# A nanobody against the edge of THEM4

This site on the acyl-coenzyme A thioesterase THEM4, from Candidatus Cloacimonadota, posed a problem of mixed chemistry. An acidic turn with exposed backbone lay beside nonpolar side chains from a strand and a helix, so a binder had to replace the water around polar groups while covering the greasy surface next door.

The binder was a 118-residue nanobody, and a script chose the mutations, applying each set to the best design so far, the baseline. All structures and binding effects were computed, and experiments might show something different.

Target sequence: MENKEYQKCFVCGKENPIGLKVDFSLDDSGNATAKLMIASDYEGYPGVVHGGIISTLLDEAMAKAVFALGKAAFTANMSLKYRRQLSSNTPVTLEGRITTDRGRFIKTAATIFDDDGIYAEAEALFVLPRK

Starting nanobody: EVQLVESGGGLVQPGGSLRLSCTASGMISKKYGMGWYRQAPGNQRELAATIFRSGRTIYADSVKGRFTISRDKNTVYLQMNSLKPEDTAVYYCHLIEYYSADDANNYWGQGTQVTVSS

A model of the two together, with the target as the first chain:
């Protein structure tokens, strides 16, 4: 699979002028991880990161974990639980992982958290394109 | 660069067991996963099981509880118990070597046939 990163990706693309520019790495368990702070430009309420931005981050973390298996797939569905409000400029860790691979369908999970606990978590089903 | 040598396939009756092995040689980065994919006639290649360097495992739903993947250094083993006719496939050893979230190499063995039939 050709591995060139899409540079206009809203989350990880370096050439997107309004992008989040998150830098993901893979750990020894094949999990996608990143450390970041989300600027106040992405607030929904004063001082609070927009829930939609959190959902975008979780989706991308899961997608990066799927890519670690050499697969390109689309998000088919995603469910989220928002646990704690995330203040802007708060250092957090973002983690995405594959939980089950079912051929064309890949089940995933992700969390965004700090040392005090989880801000949000997601589960998703990714689907490989048909030929 | 990375070479995968696999063995252990064959013909077995339903309910039987087989054990596959695969040894990786060559230069491998610090971060990798090894495992087995399988392909039945007319189907796409699908994961059976993967084990990462940390020891974390991922199984296909269809084999959970029946298959067990394990690793001793650069050799992985797939213990396949309670085999069913739908497990019939070519089983490919797979190694993914990753340098970053966006840069990974996939390596494949030549495949070994597993046939579950009366």
């Amino acid at each position: 699979m050709e591995n060139k990163e899409y540079q206009k990706c809203f989350v990880c693309g370096k050439e997107n002028p309004i992008g989040l520019k998150v830098d993901f790495s893979l750990d020894d368990s094949g999990n996608a991880t990143a450390k970041l702070m989300i600027a106040s430009d992405y607030e929904g309420y004063p001082g609070v990161v927009h829930g939609g931005i959190i959902s975008t981050l979780l989706d991308e973390a899961m997608a990066k974990a799927v890519f670690a298996l050499g697969k390109a797939a689309f998000t088919a569905n995603m469910s989220l639980k928002y646990r704690r409000q995330l203040s802007s400029n708060t250092p957090v860790t973002l983690e995405g992982r594959i939980t089950t691979d079912r051929g064309r369908f890949i089940k995933t999970a992700a969390t965004i958290f700090d040392d005090d606990g989880i801000y949000a978590e997601a589960e998703a089903l990714f689907v490989l394109p048909r030929k | 660069e990375v070479q995968l040598v696999e063995s252990g396939g064959g013909l077995v009756q339903p309910g039987g067991s087989l054990r596959l092995s695969c040894t990786a040689s060559g230069m491998i980065s610090k971060k990798y996963g090894m495992g087995w994919y399988r392909q039945a006639p007319g189907n796409q290649r699908e994961l059976a099981a993967t084990i990462f360097r940390s020891g974390r495992t991922i199984y296909a739903d269809s084999v959970k509880g029946r298959f067990t993947i394990s690793r001793d250094k650069n050799t992985v083993y797939l213990q396949m118990n309670s085999l069913k006719p739908e497990d019939t496939a070519v089983y490919y050893c797979h190694l993914i070597e990753y340098y970053s979230a966006d840069d990974a190499n996939n390596y494949w063995g030549q495949g070994t046939q597993v046939t579950v039939s009366s």

Numbering runs sequentially along each chain, with no antibody scheme. At the start, the binder's CDR2 lay along the target's D28–G30 turn and reached target I98, while CDR1 met target L26 and D27. CDR3 spanned target F24–L26 and the K64–L69 helix, and the framework rested near target T100–R104.

## CDR3 along the helix, CDR2 at the turn

The first mutant combined F to L at position 52 with D to G at position 102, and predicted binding went sharply downward. F52, in CDR2, had covered target S29 and G30. D102, in CDR3, had formed a salt bridge with target K64 while sitting close to the like charge of target E5. The mutant could not be placed reliably on the target, so the loss of a flat ring could not be separated from the change in CDR3.

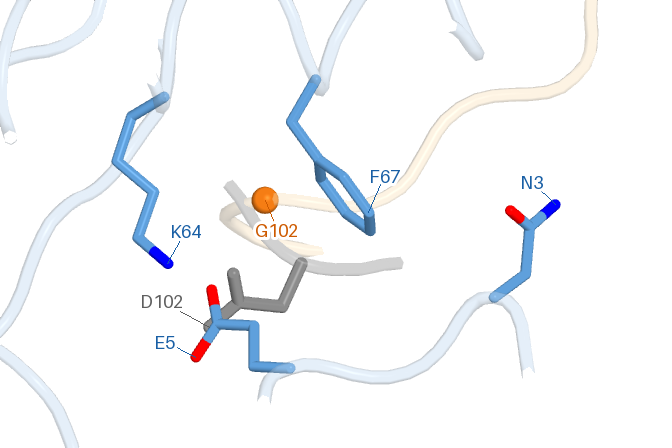
D to G at position 102 near target N3, E5, K64 and F67, with the old side chain in gray, the new residue in orange and the target in blue. Only one of the repeated predictions is pictured each time, with dashes for its possible hydrogen bonds; only those that persist from model to model count as bonds in the text.

A to I at position 104 gave a gain in predicted affinity. This CDR3 alanine had only grazed target N3, whereas isoleucine lay against target N3, L26 and F67. The larger side chain probably buried nonpolar surface that a methyl group could not reach. Although binder R56 lost its hydrogen bond to target N31, this mutant became the baseline.

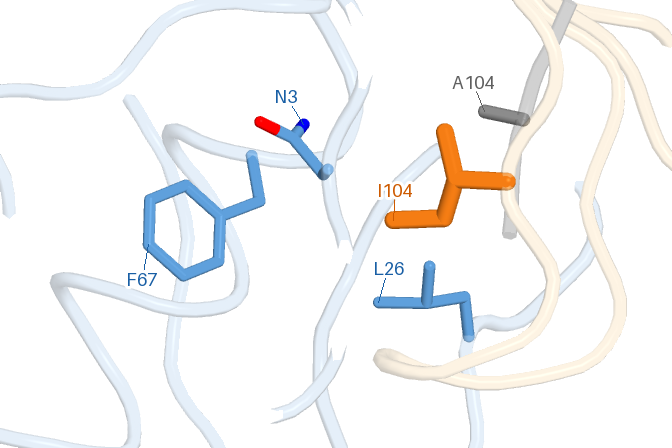
A to I at position 104, with target N3, L26 and F67.

After I to V at position 96, computed affinity stood about level with the baseline. The CDR3 isoleucine had rested on A68 and L69 of the target helix, and valine, one carbon smaller, kept only a light touch on A68. That packing could apparently be trimmed at little cost, but the baseline retained I96.

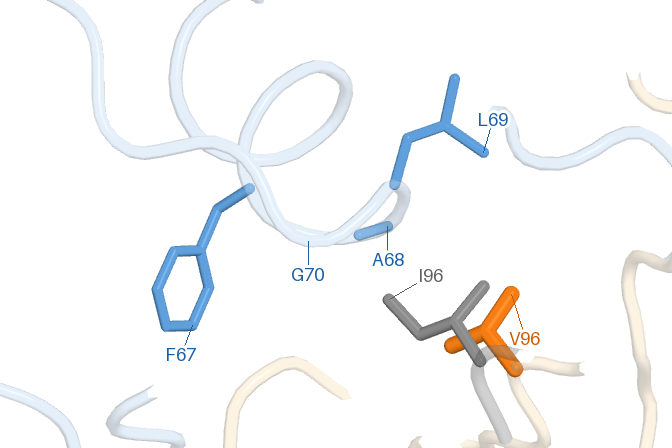
I to V at position 96, beside target F67, A68, L69 and G70.

For R to N at position 56 with I to P at position 58, the prediction was greatly reduced binding. In CDR2, R56 had hydrogen-bonded to the backbone of target S29 and I98, and I58 had leaned on that same I98. No dependable complex emerged. Asparagine lacks arginine's reach, and proline removes a backbone NH and can distort a strand, so either could have been responsible.

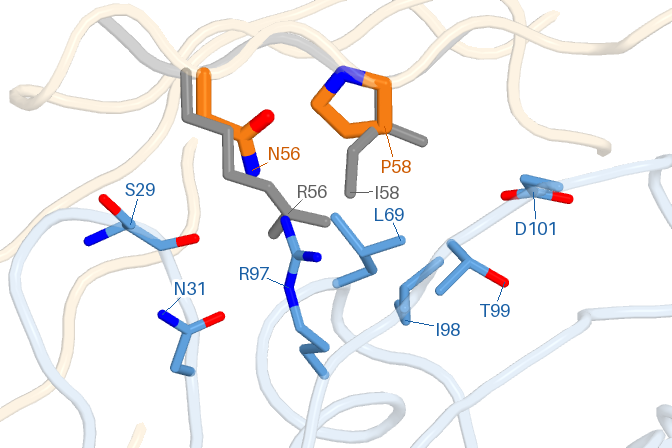
R to N at position 56 and I to P at position 58, laid onto the earlier pose near target S29, R97 and I98.

D to Y at position 102 brought essentially no change in modelled affinity. In this baseline the aspartate no longer had a steady partner. Tyrosine hydrogen-bonded to the backbone of target F24 and lay against target K64, and binder R56 regained its bond to target N31. However, binder I104 came off target L26, which may have cancelled those gains. The mutation was not kept.

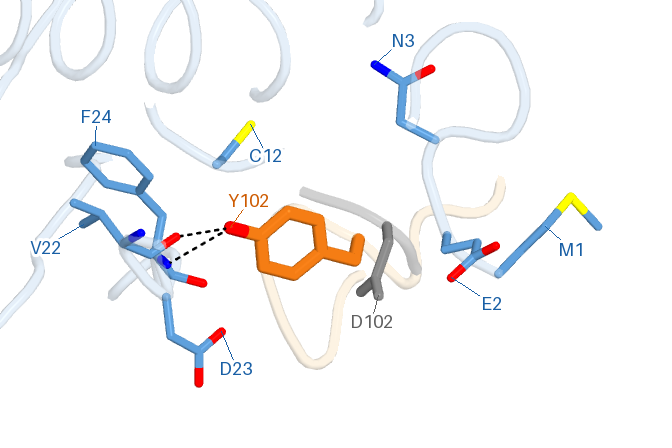
D to Y at position 102, with target N3, C12, D23 and F24 among the residues drawn.

With S to I at position 54 and H to F at position 94, predicted binding fell steeply. S54 had fitted closely against the target turn, hydrogen-bonding to the backbone of D28 and to S29, while H94, at the base of CDR3, only brushed target L69. Isoleucine has no hydroxyl and could crowd the turn. That made it a plausible culprit, though the mutant's placement was uncertain and neither mutation was tested alone.

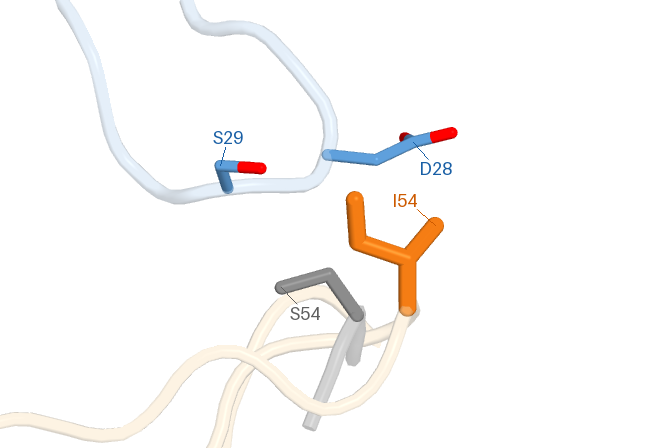
S to I at position 54, with target D28 and S29.

R to S at position 56 plus Y to F at position 99 produced a large loss of predicted affinity. Binder Y99 had made no lasting target contact, whereas R56 had bridged the backbones of target S29 and I98 despite the nearby positive charge of target R97. The mutant found no convincing pose. Both pairs that shortened R56 had now fared badly, suggesting that its reach mattered, although an internal role for the Y99 hydroxyl remained possible.

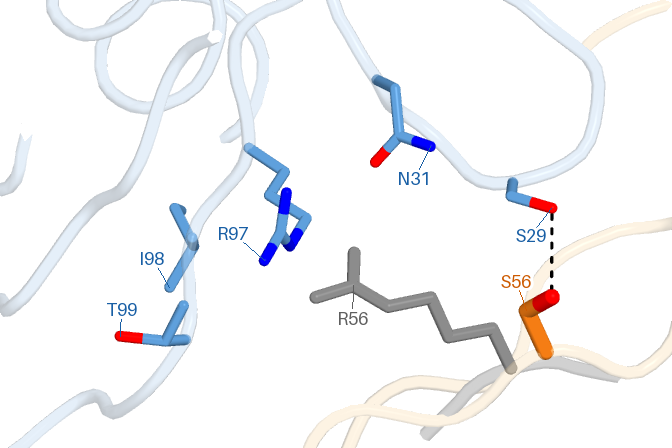
R to S at position 56, with target S29, N31, R97, I98 and T99.

## Around target L26 and A68

After K to F at position 31 and S to W at position 100, expected affinity stood far below the baseline. K31, in CDR1, had hydrogen-bonded to the backbone of target L26 and lain against the acidic D27 and D28 beyond it. S100, in CDR3, had just skimmed target L26. The rings removed a complementary charge and added bulk, but without a trustworthy structure the cause stayed open.

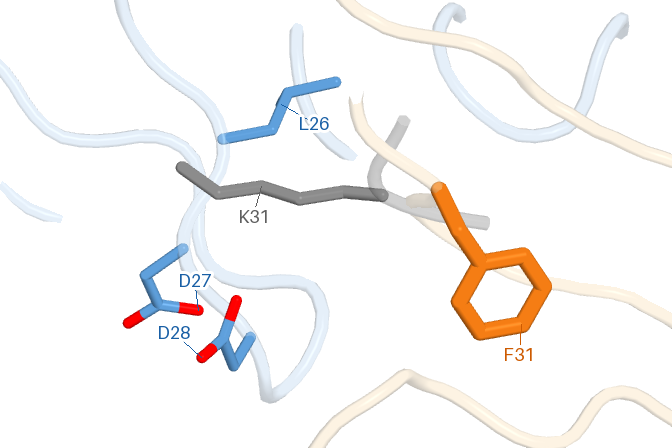
K to F at position 31, with target L26, D27 and D28.

I to T at position 96 was predicted to reduce binding. Firm contact with target A68 and L69 became marginal. Valine had also loosened this contact, yet it was tolerated, and threonine has nearly the same shape. The likely penalty was therefore polarity, with a hydroxyl placed beside nonpolar side chains that could offer it no hydrogen bond.

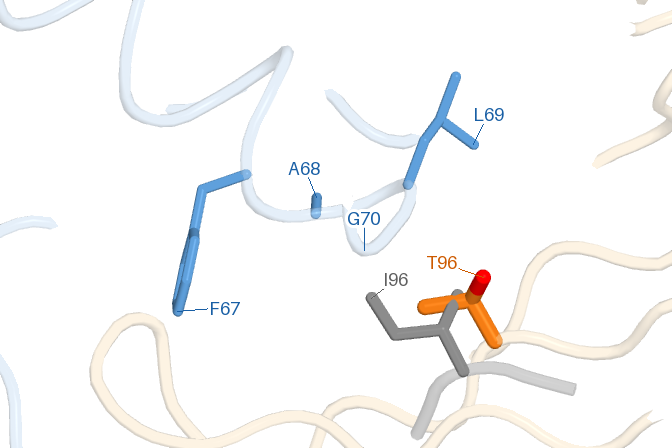
I to T at position 96, beside target F67, A68, L69 and G70.

K to W at position 31 with F to Q at position 52 came out as a heavy loss in computed affinity. The pair removed both the lysine beside target D27 and D28 and the ring that, in this baseline, covered target S29, G30 and L69. No reliable binding mode remained. Each position had now figured in two strongly unfavorable pairs, which was suggestive but isolated neither.

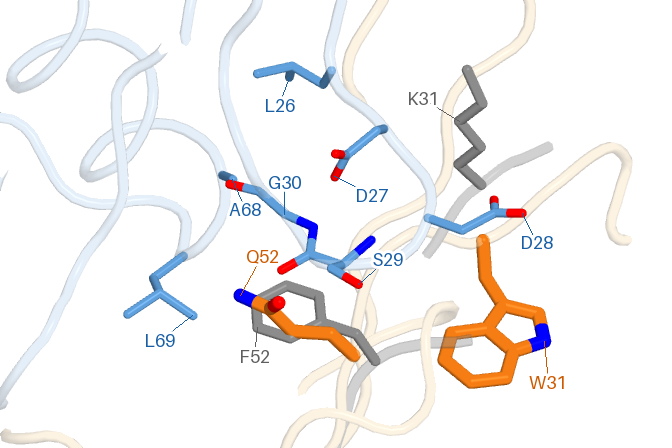
K to W at position 31 and F to Q at position 52, laid onto the earlier pose near target L26–G30, A68 and L69.

Y to L at position 98 with N to Q at position 106, both in CDR3, moved predicted binding downward. Y98 had rested on target L26 while hydrogen-bonding to the backbone of target D27 and G30. Leucine touched target L26 and A68 but lost those bonds. At position 106, a bond to the backbone of target M1 gave way to glancing contact with target L69 and G70. Binder R53 also lost a backbone bond to target D28, while R56 recovered its bond to target N31. The net loss of polar contacts may explain the decline.

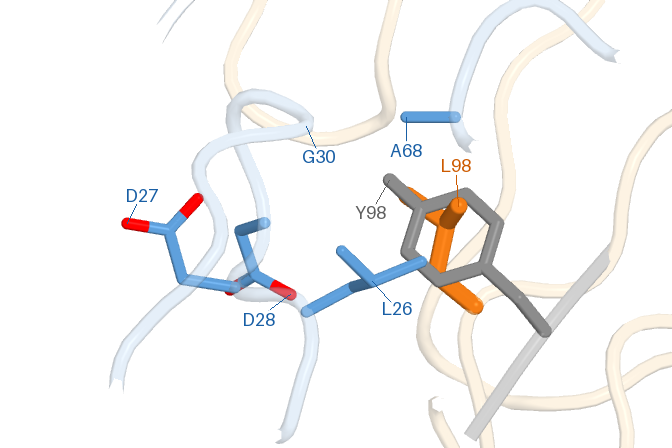
Y to L at position 98, with target L26, D27, D28, G30 and A68.

Y to R at position 98 gave a loss in predicted affinity. Arginine stayed against target L26 and bonded to its backbone instead of that of D27 and G30. Binder K31 lost its own bond to target L26, and I96 left target A68. New contacts from binder Y32 and Q44 evidently did not compensate. Tyrosine's rigid ring and polar tip seemed to suit this spot better than a flexible cation.

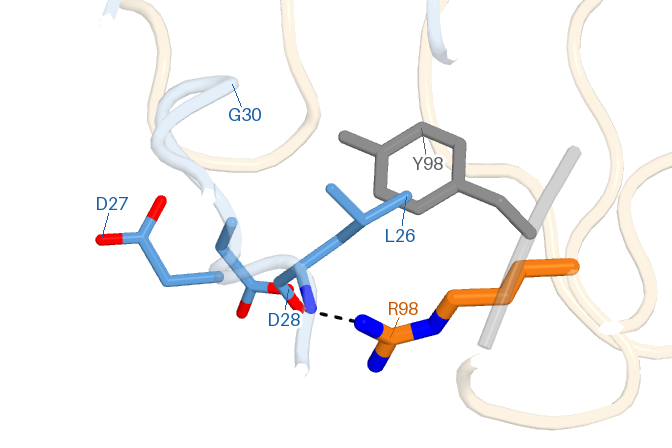
Y to R at position 98, with target L26, D27, D28 and G30.

## CDR3 between strand and helix

After S to G at position 100 and D to Y at position 102, modelled affinity stood above the baseline. Glycine gave up serine's faint contact with target L26. Where aspartate had been unengaged, Y102 settled among target F24, S25, L26, A32, K64 and F67 and hydrogen-bonded to the K64 backbone. Elsewhere, binder K31 and Y98 lost their bonds to target L26 and G30 respectively, and I104 left target F67.

The same tyrosine alone had been neutral on this baseline, so glycine made the difference, plausibly by letting the loop bend enough to seat the ring. Glycine by itself was not tested. Both mutations were carried forward.

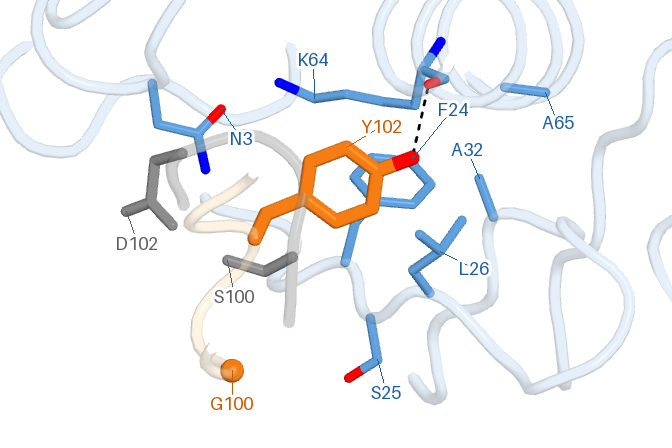
D to Y at position 102 and S to G at position 100, with the old binder laid onto the new pose near target F24, S25, L26, A32 and K64.

For G to N at position 33 with N to Q at position 106, the prediction was weaker binding. The CDR1 glycine had no steady target contact, and asparagine just reached target A68. Q106 turned a loose approach to the helix end into contact with target G70, including a bond to its backbone. Binder Y98, Y102 and I104 also gained interactions, but Y102 withdrew from target S25, L26 and A32. The seating of that ring may have been worth more than the additions.

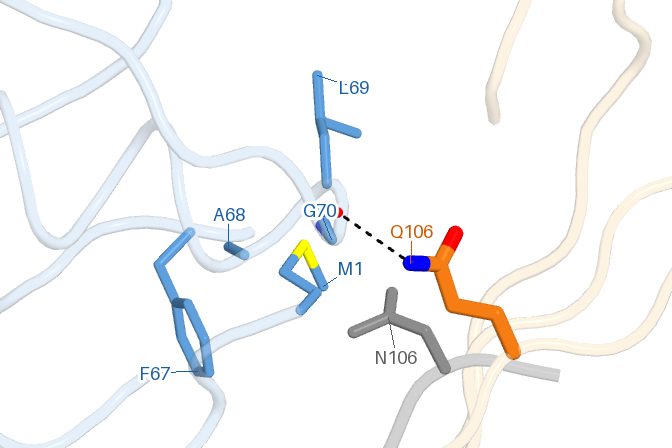
N to Q at position 106, with target M1 and F67–G70.

## CDR1 and the margins of the site

S to Y at position 29 with G to N at position 33 brought a large loss in expected affinity. Binder position 29 had no steady target contact before or after, and N33 again grazed target A68. The pose shifted, with binder Y98 engaging target A68 and Y102 leaving target S25, L26 and A32 and meeting C12. Both N33 mutants unseated the tyrosine similarly, hinting that a side chain at position 33 disturbs CDR3.

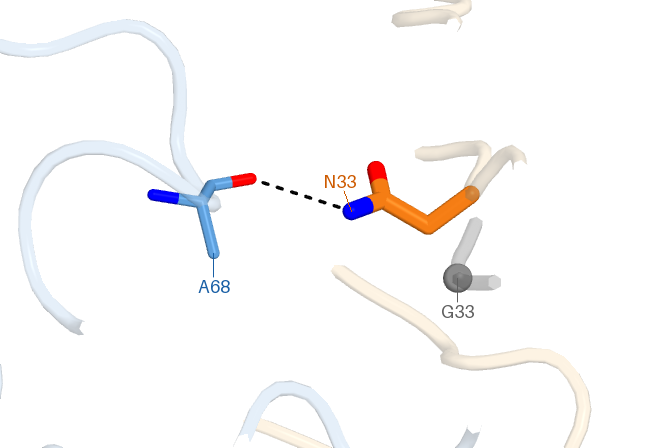
G to N at position 33, with target A68.

S to N at position 54 together with I to W at position 58 sent predicted binding far downward. The mutations enlarged both the serine bonded to target D28 and S29 and the isoleucine resting on target I98. CDR2 may have had little room to spare, but no well-defined complex was obtained to show which change mattered.

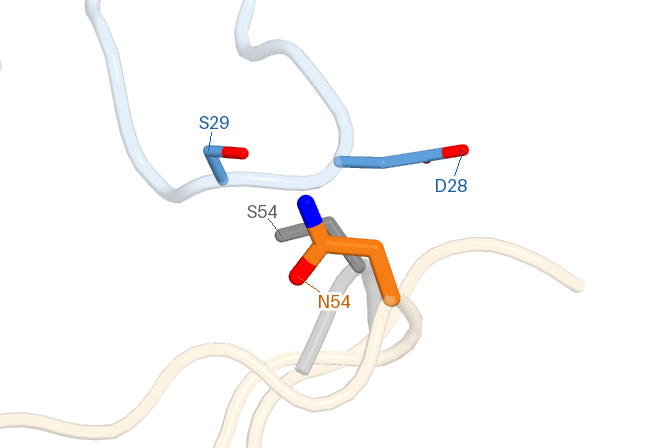
S to N at position 54, laid onto the earlier pose beside target D28 and S29.

Y to I at position 32 with N to L at position 106 yielded a gain in predicted affinity. Y32 had spread over target L26, D27 and D28, whereas isoleucine touched only L26, and binder K30 now formed a salt bridge with target D28. L106 replaced a loosely engaged amide with nonpolar contact against target L69. Either mutation could have helped by matching hydrocarbon to hydrocarbon, and both entered the baseline.

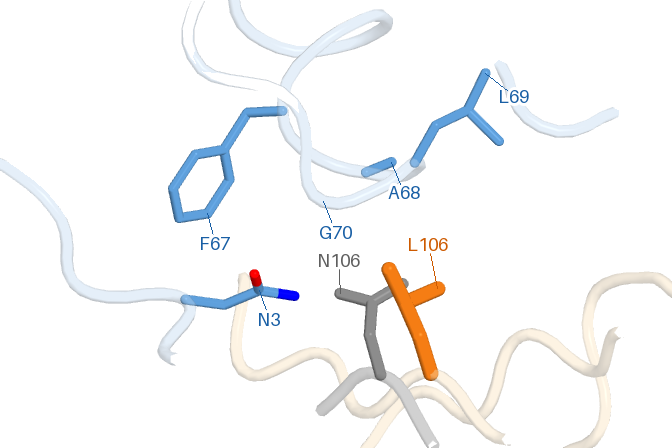
N to L at position 106, with target N3 and F67–G70.

After I to M at position 32, computed affinity stood below the baseline. Methionine kept the contact with target L26 and extended to target D27, so the contacts alone did not explain the loss. A flexible chain may have cost more to immobilize than a compact, branched one. Isoleucine stayed.

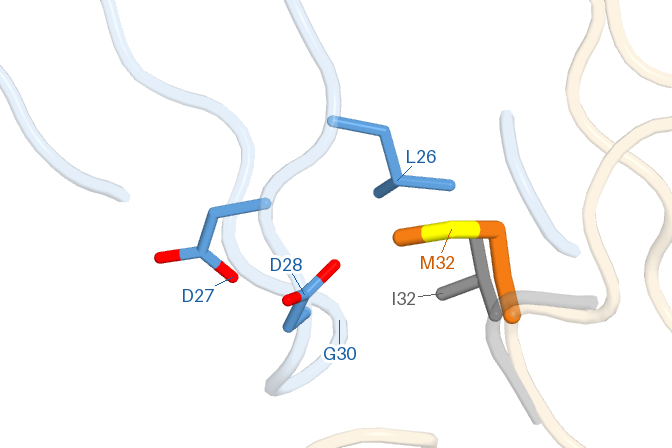
I to M at position 32, with target L26, D27, D28 and G30.

## The interface as a whole

The best design carried Y to I at position 32, S to G at position 100, D to Y at position 102, A to I at position 104 and N to L at position 106. It was predicted to bind far better than the start, with a confidently modelled interface.

Final nanobody: EVQLVESGGGLVQPGGSLRLSCTASGMISKKIGMGWYRQAPGNQRELAATIFRSGRTIYADSVKGRFTISRDKNTVYLQMNSLKPEDTAVYYCHLIEYYGAYDINLYWGQGTQVTVSS

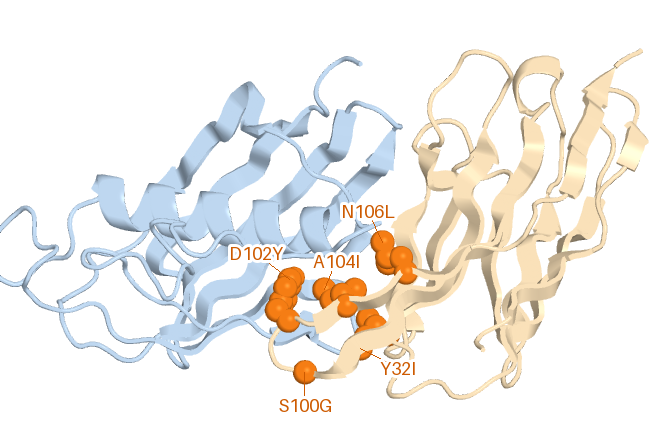
The whole final complex, with the target in pale blue, the binder in pale orange and the side chains that differ from the start as orange spheres.

The predictions favored nonpolar coverage of target L26 and the neighboring helix. That meant tyrosine at binder position 102, paired with glycine at 100, and branched aliphatic side chains at 32, 104 and 106. Position 96 accepted isoleucine or valine, while 98 did best with tyrosine, which both covered target L26 and bonded to nearby backbone.

Along the acidic turn and toward target I98, they favored leaving CDR2 intact, with a ring at 52, a small hydroxyl-bearing residue at 54, a long hydrogen-bond donor at 56 and isoleucine at 58, although that evidence came entirely from paired mutations. Binder K30 and R53 supplied positive charge beside target D28.

The predictions argued against a polar side chain at binder position 96, arginine at 98 and methionine at 32. Less directly, they also disfavored aromatic bulk at 31, asparagine in place of glycine at 33, and changes that pulled Y102 from its seat between strand and helix.